Substitutions in a nanobody against a putative DNA-binding protein from Chitinophagaceae

Target sequence: MAKHVIDRLDRLDNLIRTKSTGTPQDLANKLNISRSTLYEYIGLLKSMGAPISFCRRRNSFYYEVEGKFHFNFKAS

Starting nanobody, numbered sequentially along the chain: QVQLQESGGGLVQAGGSLRLSCAASRSILFSNISNWYRQPPGMQRELVATILLSGIELYADSVKGRFTISRDRARNTVYLQMNSLKPEDTGVYYCNALDLRDIAYRDNNYWGQGTQVTVSS

Co-folded model of the target and the binder:
Amino acid sequence: MAKHVIDRLDRLDNLIRTKSTGTPQDLANKLNISRSTLYEYIGLLKSMGAPISFCRRRNSFYYEVEGKFHFNFKAS
Amino acid sequence: QVQLQESGGGLVQAGGSLRLSCAASRSILFSNISNWYRQPPGMQRELVATILLSGIELYADSVKGRFTISRDRARNTVYLQMNSLKPEDTGVYYCNALDLRDIAYRDNNYWGQGTQVTVSS
Repeated sequence: MAKHVIDRLDRLDNLIRTKSTGTPQDLANKLNISRSTLYEYIGLLKSMGAPISFCRRRNSFYYEVEGKFHFNFKAS
Repeated sequence: QVQLQESGGGLVQAGGSLRLSCAASRSILFSNISNWYRQPPGMQRELVATILLSGIELYADSVKGRFTISRDRARNTVYLQMNSLKPEDTGVYYCNALDLRDIAYRDNNYWGQGTQVTVSS
């Protein structure tokens, strides 16, 4: 179960890094999750310090500062 | 207007326990991730614990097994139970709520004022 979340977060990270997400709905579809779950994942990344913004011109989420993000938290 | 208010901080000896509370003035806790951060003296603020809407709890490695985040939706309150406290746990603890409804377009972060936790050896 934690593996599924980690795998999706890793894919989410890659899509944000490459500016390939699309709209929030597009991104939820790409990850095969609900939009509500997507927003929770984005919120988690932001809480961990990831500088995520949305660009309406590019129609993508992106990192304001380039970098690879590692998921070091463990589920309880 | 949403306000968060922390309580429960104080001075405690190493090995002791404290329970922090974060009361929200209104409905924000229905649509948000709840976080606890801490800022040790002279250091940057760091994420300590998160509780997701789903109820999944996530912890920083430094506190795993000693701290427990929980939520009482009826009281609009988030808690941090801190056991086996160590001097390195000293710092100002902040409650934070991140509203998920606008996450794509803006951050709606709500912060408490902070509560001091001091752990003496």

All structures and effects here are computed rather than measured, with each outcome drawn from a comparison of predicted interfaces.

1. Ile33Tyr, in CDR1, ranks far lower than the starting design, which is the first parent sequence. The binder's Ile33 rests against Glu40 and Gly43 on a target helix, whereas the mutant cannot be placed reliably. Glycine lets a partner come close to the helix backbone, and a tyrosine ring may be too large for so near an approach.

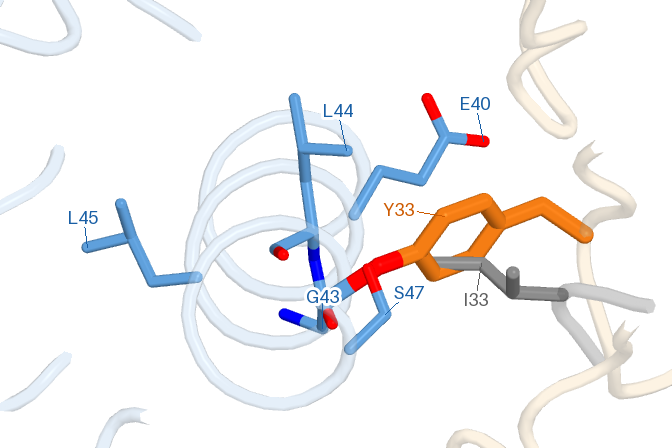
Ile33Tyr near target Glu40, Gly43, Leu44 and Ser47, with the old side chain in gray, the new one in orange and target residues in blue. Here and below, any dashes link polar atoms that lie close in one sampled model; the text counts only contacts that most of the models share.

2. Leu98Phe, in CDR3, is predicted to diminish binding sharply. The binder's Leu98 also lies over target Gly43, and with phenylalanine no dependable complex emerges. Both side chains are hydrophobic, so the likely difficulty is the shape of the broad, rigid ring.

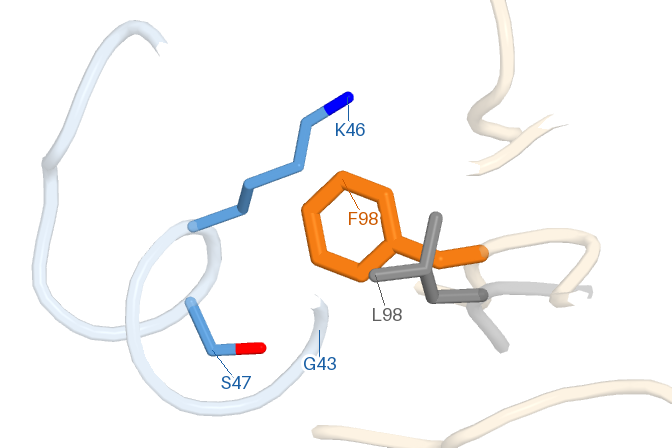
Leu98Phe beside target Gly43, Lys46 and Ser47.

3. Leu52Tyr, in CDR2, is strongly disfavored by the calculation. The binder's Leu52 leans on target Glu40, but the mutant's position is too uncertain to assign contacts. A longer side chain might displace neighboring binder residues 53 and 54, whose backbones hydrogen-bond to that same glutamate.

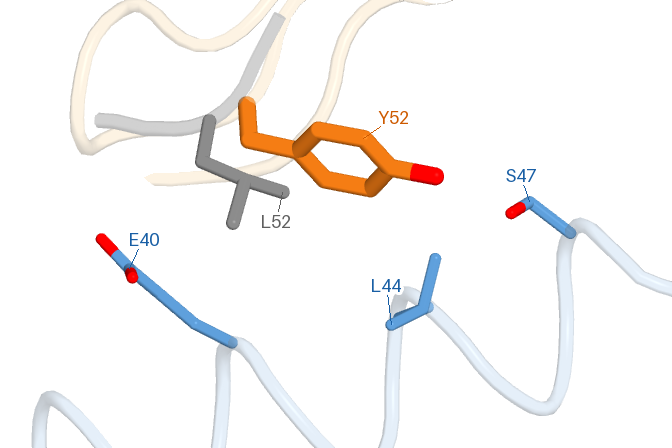
Leu52Tyr with target Glu40, Leu44 and Ser47.

4. Leu53Asn + Ala104Ile leaves the ranking about level, and the parent sequence is kept. In CDR2, Asn53 preserves the backbone hydrogen bond to target Glu40. In CDR3, Ile104 retains alanine's contacts with target Tyr39 and Phe61 and also reaches Pro24 and Phe54, while the binder's Tyr105 loses that phenylalanine, Phe54. One hydrophobic contact may simply replace another, though the two substitutions cannot be judged separately.

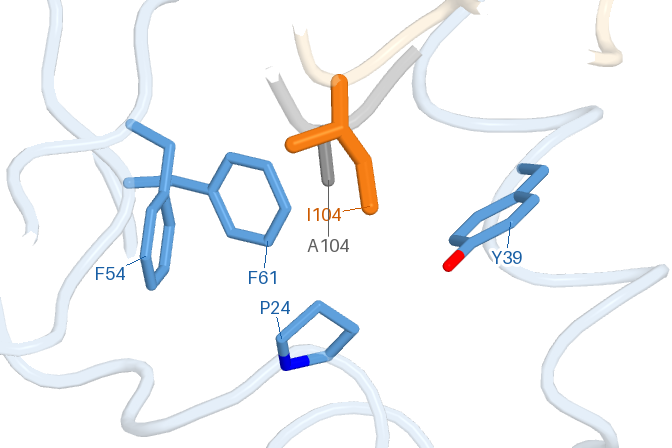
Ala104Ile among target Pro24, Tyr39, Phe54 and Phe61.

5. Ser54Asn, in CDR2, ranks much lower. The binder's Ser54 makes a backbone hydrogen bond to target Glu40, and the mutant yields no trustworthy arrangement. Asparagine could in principle make the same bond, so its larger side chain may crowd the site or alter the loop's shape.

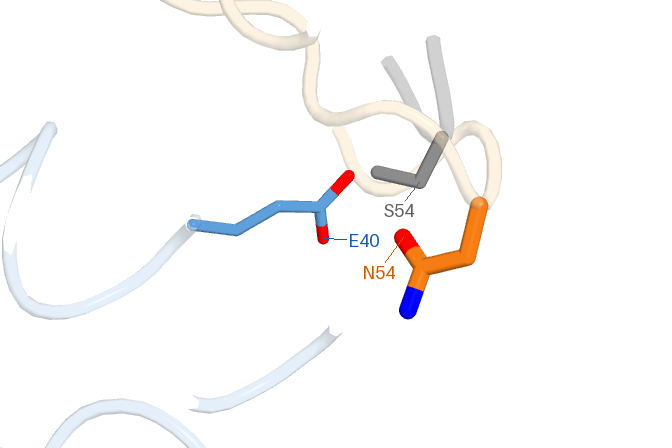
Ser54Asn next to target Glu40.

6. For Leu53Tyr + Leu100Gln, the calculation predicts a large loss of binding. In the parent sequence, Leu53 bonds to target Glu40 through its backbone, and Leu100 in CDR3 covers target Tyr39 and Glu40. The mutant has no reliable placement. Either the added bulk at 53 or the loss of a nonpolar surface at 100 could be responsible.

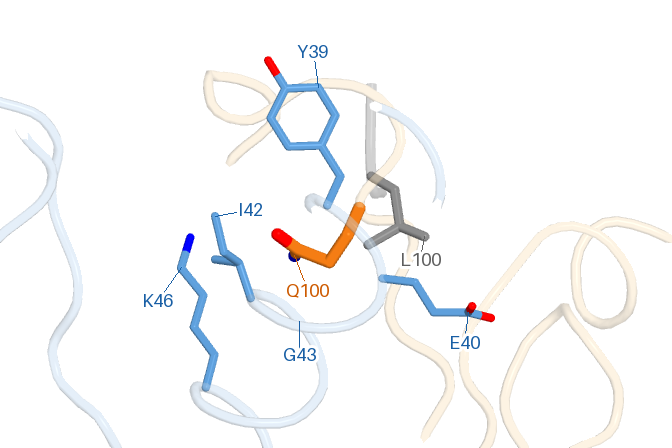
Leu100Gln near target Tyr39, Glu40, Ile42, Gly43 and Lys46.

7. Tyr59Trp, in CDR2, is disfavored. The binder's Tyr59 sits against Ser76 at the target's C-terminus, while tryptophan only grazes Lys74 and Ser76. Binder Ile56 gains target Val5, but binder Leu47 loses target Ser47 and Phe73, and binder Leu58 loses target Ala75. The larger ring seems to unsettle the packing around the target's tail.

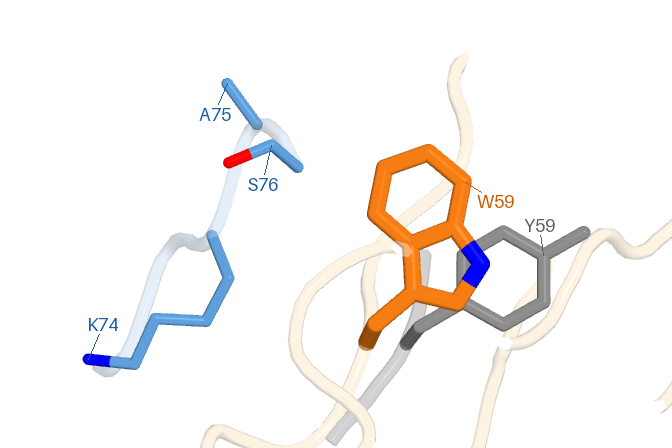
Tyr59Trp alongside target Lys74, Ala75 and Ser76.

8. With Ile103Pro, in CDR3, predicted binding falls steeply. The binder's Ile103 nestles among target Tyr39, Ile42, Gly43 and Lys46, and its backbone hydrogen-bonds to Lys46. The mutant cannot be positioned with any certainty. Proline has less reach and restricts the backbone, and either feature could spoil this fit.

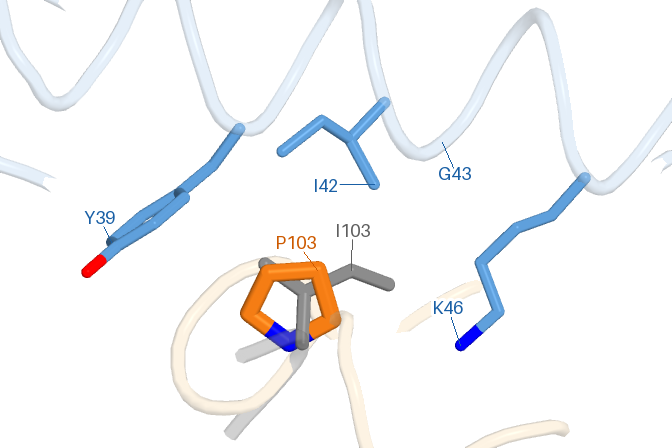
Ile103Pro with target Tyr39, Ile42, Gly43 and Lys46.

9. Ile103Phe ranks lower than the parent sequence. Phenylalanine still meets target Tyr39 and Ile42, but gives up isoleucine's contacts with Gly43 and Lys46, including the backbone hydrogen bond. Elsewhere, binder Ile33 gains target Leu44 and binder Leu58 loses target Ala75. Hydrophobicity alone appears insufficient here, since the branched chain follows the helix surface more fully than the ring.

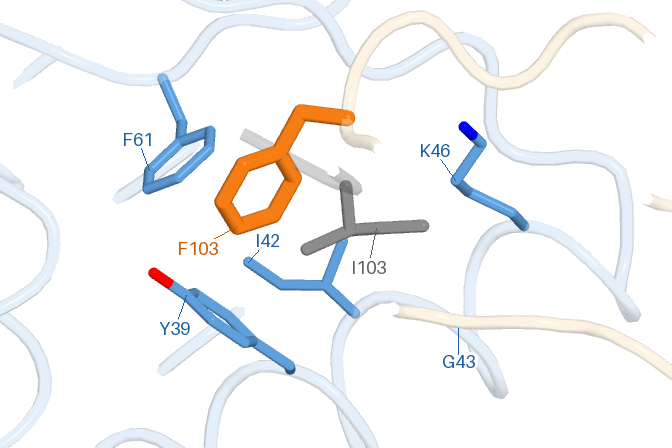
Ile103Phe amid target Tyr39, Ile42, Gly43, Lys46 and Phe61.

10. Glu57Thr, in CDR2, is predicted to diminish binding. The binder's Glu57 forms a backbone-to-backbone hydrogen bond with target Ser76, which threonine merely brushes. Binder Ala104 also loses target Tyr39. Threonine branches close to the main chain and may shift it, showing how a side chain could affect a bond it takes no part in.

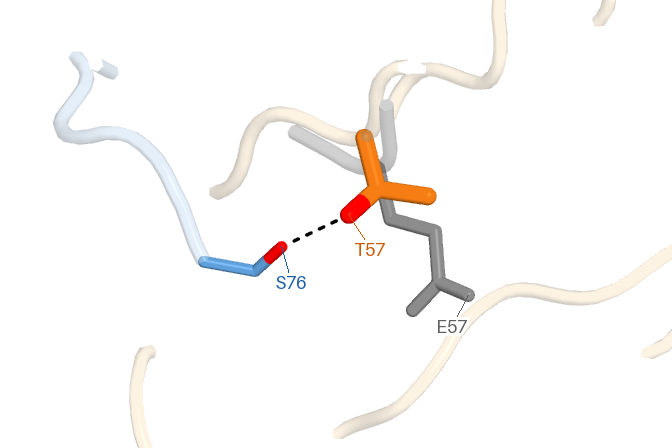
Glu57Thr beside target Ser76.

11. Thr50Val, in CDR2, makes no clear difference to the ranking and is not kept. Replacing a hydroxyl with a methyl turns glancing contacts with target Leu44 and Phe73 into proper packing. Binder Tyr37 engages target Ser47 further, and binder Leu52 reaches target Val5. However, binder Asn35 and Leu47 lose their contacts with target Ser47, and binder Ile33 leaves target Gly43, so gains and losses plausibly cancel.

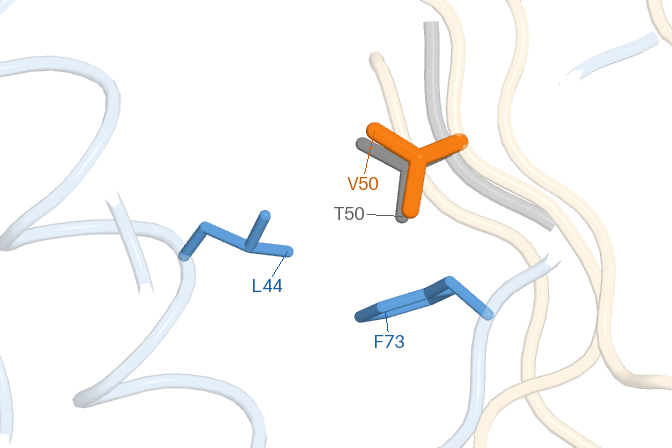
Thr50Val near target Leu44 and Phe73, with the old binder overlaid on the new pose.

12. The calculation strongly disfavors Ser54Asp + Glu57Thr. The original binder residues make backbone hydrogen bonds to target Glu40 and Ser76 respectively, and the mutant gives no credible complex. Thr57 already ranks lower alone. Asp54 may add to the penalty, being larger than serine and negatively charged beside a target glutamate.

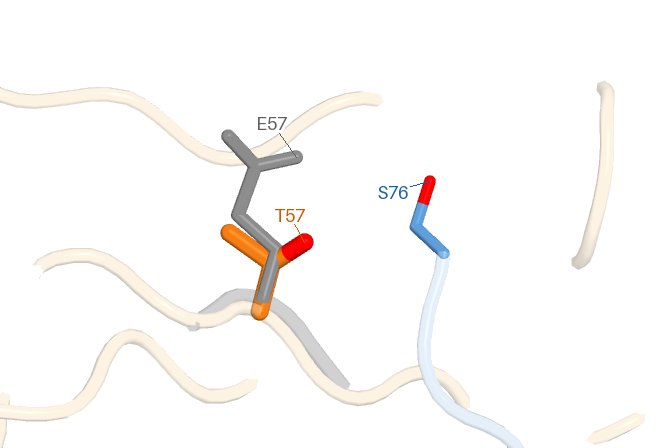
Glu57Thr near target Ser76, with the mutant overlaid on the earlier design's pose.

13. Ile33Leu is predicted to boost binding, and this mutant becomes the parent sequence. The side chain stays on target Gly43 but exchanges Glu40 for Leu44. Leucine has the same size as isoleucine and branches farther from the backbone, which apparently lets it reach a more hydrophobic partner without the bulk of tyrosine.

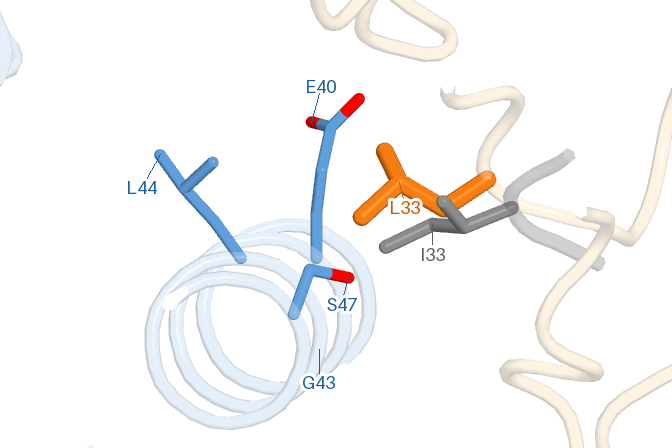
Ile33Leu with target Glu40, Gly43, Leu44 and Ser47.

14. Leu98Tyr + Ile103Pro ranks below the new parent sequence. Tyr98 keeps target Gly43 and adds Lys46. Pro103 retains target Tyr39, Ile42 and the backbone bond to Lys46, but no longer lies against Gly43 or Lys46. Binder Ser54 loses its bond to target Glu40, and binder Ala104 loses target Tyr39. New contacts from binder Leu33 to target Glu40 and binder Asp61 to target Asn72 seem not to compensate. Proline can thus be accommodated in this background, although it covers less of the helix.

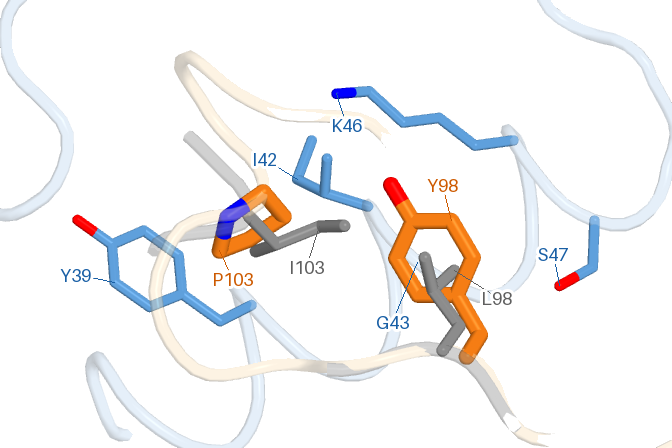
Leu98Tyr + Ile103Pro around target Tyr39, Ile42, Gly43, Lys46 and Ser47.

15. Leu98Tyr + Asp107Glu, both in CDR3, is expected to diminish binding greatly. Tyr98 lies against target Lys46 instead of Gly43, while Glu107 hardly reaches the lysine with which Asp107 forms a salt bridge. Binder Ile103 also loses target Gly43, and binder Ser54 its bond to target Glu40. Keeping the charge does not preserve the ion pair, perhaps because glutamate is too long or because the tyrosine intrudes.

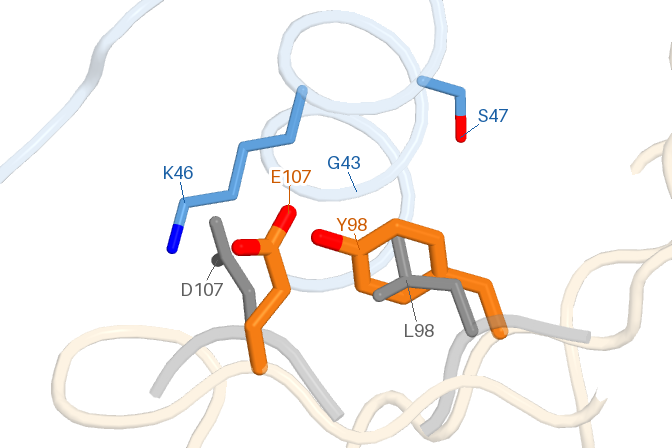
Leu98Tyr + Asp107Glu by target Gly43, Lys46 and Ser47.

16. Leu53Arg ranks about the same as the parent sequence, which stays in place. Arginine keeps leucine's packing and backbone bond with target Glu40, adds a salt bridge to it, and hydrogen-bonds to target Ser36. Binder Ser54, meanwhile, loses its bond to that glutamate. This loss, along with the cost of taking charged groups out of water, may offset the new interactions.

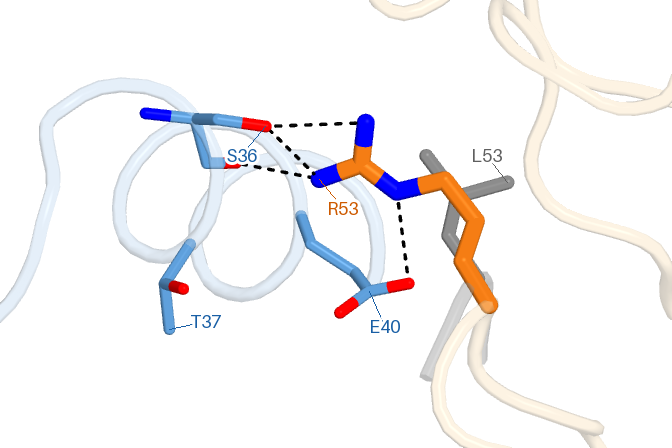
Leu53Arg near target Ser36, Thr37 and Glu40.

17. Leu58Tyr + Leu98Gln is favored by the calculation, and both substitutions are carried forward. In CDR2, Tyr58 keeps target Leu44 and trades Ala75 in the tail for Met48 on the helix, a residue well suited to an aromatic partner. Gln98 stays over target Gly43 as leucine does. Binder Leu52 gains target Tyr41 and binder Ile56 gains target Val5, although binder Leu33 loses target Leu44. This mutant alone cannot apportion the credit.

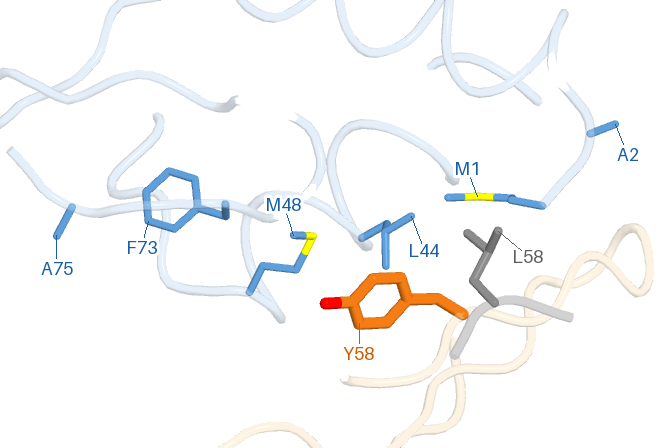
Leu58Tyr with target Met1, Ala2, Leu44, Met48, Phe73 and Ala75.

18. Tyr58Leu, a reversion that leaves Gln98 in place, ranks far lower. Leucine returns from target Met48 to Ala75, and the binder's Leu52 and Ile56 lose target Tyr41 and Val5. Contacts form from binder Leu33 to target Leu44, binder Leu47 to target Phe73, and binder Tyr59 to the backbone of target Lys74, but apparently count for less. This isolates Tyr58 as important in the parent sequence and suggests that it drives the previous gain.

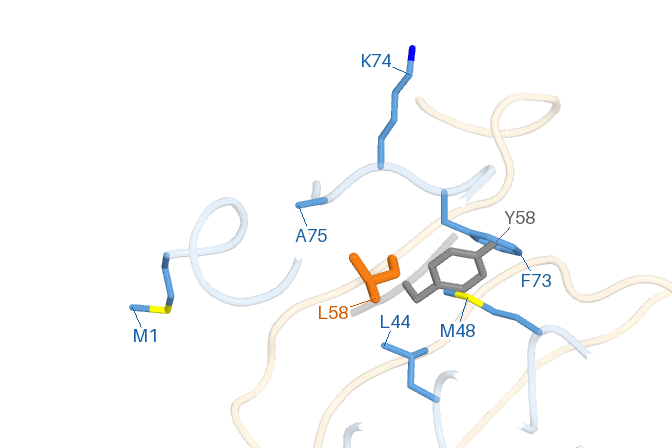
Tyr58Leu among target Met1, Leu44, Met48, Phe73, Lys74 and Ala75.

19. Ala104Asp is predicted to diminish binding. Aspartate forms a salt bridge with Arg56 in a target loop but abandons alanine's contacts with target Tyr39 and Phe61. Binder Leu53 and Leu100 stop packing against target Glu40, and binder Ile103 leaves target Tyr39. New hydrogen bonds, from binder Ser54 to target Glu40 and binder Gln98 to target Gly43 and Ser47, seem a poor exchange for that packing.

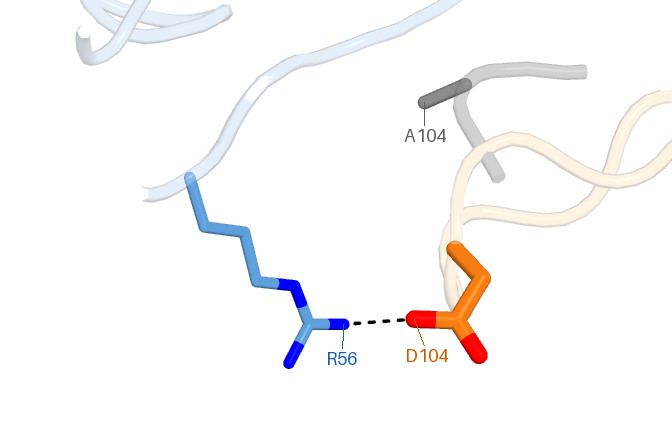
Ala104Asp beside target Arg56, with the old binder overlaid on the new pose.

The best design overall is mutant 17, carrying Ile33Leu + Leu58Tyr + Leu98Gln. It ranks far higher than the start, and its interface is predicted with confidence.

Final sequence: QVQLQESGGGLVQAGGSLRLSCAASRSILFSNLSNWYRQPPGMQRELVATILLSGIEYYADSVKGRFTISRDRARNTVYLQMNSLKPEDTGVYYCNAQDLRDIAYRDNNYWGQGTQVTVSS

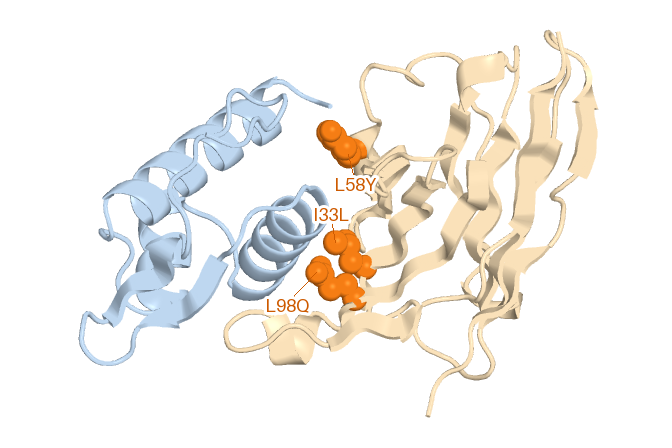
The final complex, with the target in pale blue, the binder in pale orange and the side chains that differ from the start as orange spheres.

The predictions favor a binder that closely follows the target helix from Tyr39 to Met48. Over target Gly43, they prefer side chains without rings: leucine at binder position 33, and leucine or glutamine at 98. At target Leu44 and Met48, tyrosine at binder position 58 is favored, accompanied by contacts from binder Leu52 and Ile56 to target Tyr41 and Val5.

In CDR3, the calculation prefers isoleucine at 103 against target Tyr39, Ile42, Gly43 and Lys46, and a nonpolar residue at 104 beside target Tyr39 and Phe61. The favored design also keeps binder Asp107 paired with target Lys46, binder Asn35 and Tyr37 hydrogen-bonded to target Ser47, and the backbone of binder residues 53 and 54 bonded to target Glu40. Position 53 tolerates some variety, while 54 fares best as the small serine.

The changes to avoid, on these predictions, are aromatic rings at binder positions 33, 52, 98 and 103, proline at 103, threonine at 57 and tryptophan at 59. The added salt bridges bring no predicted benefit, and the one that displaces hydrophobic packing is disfavored.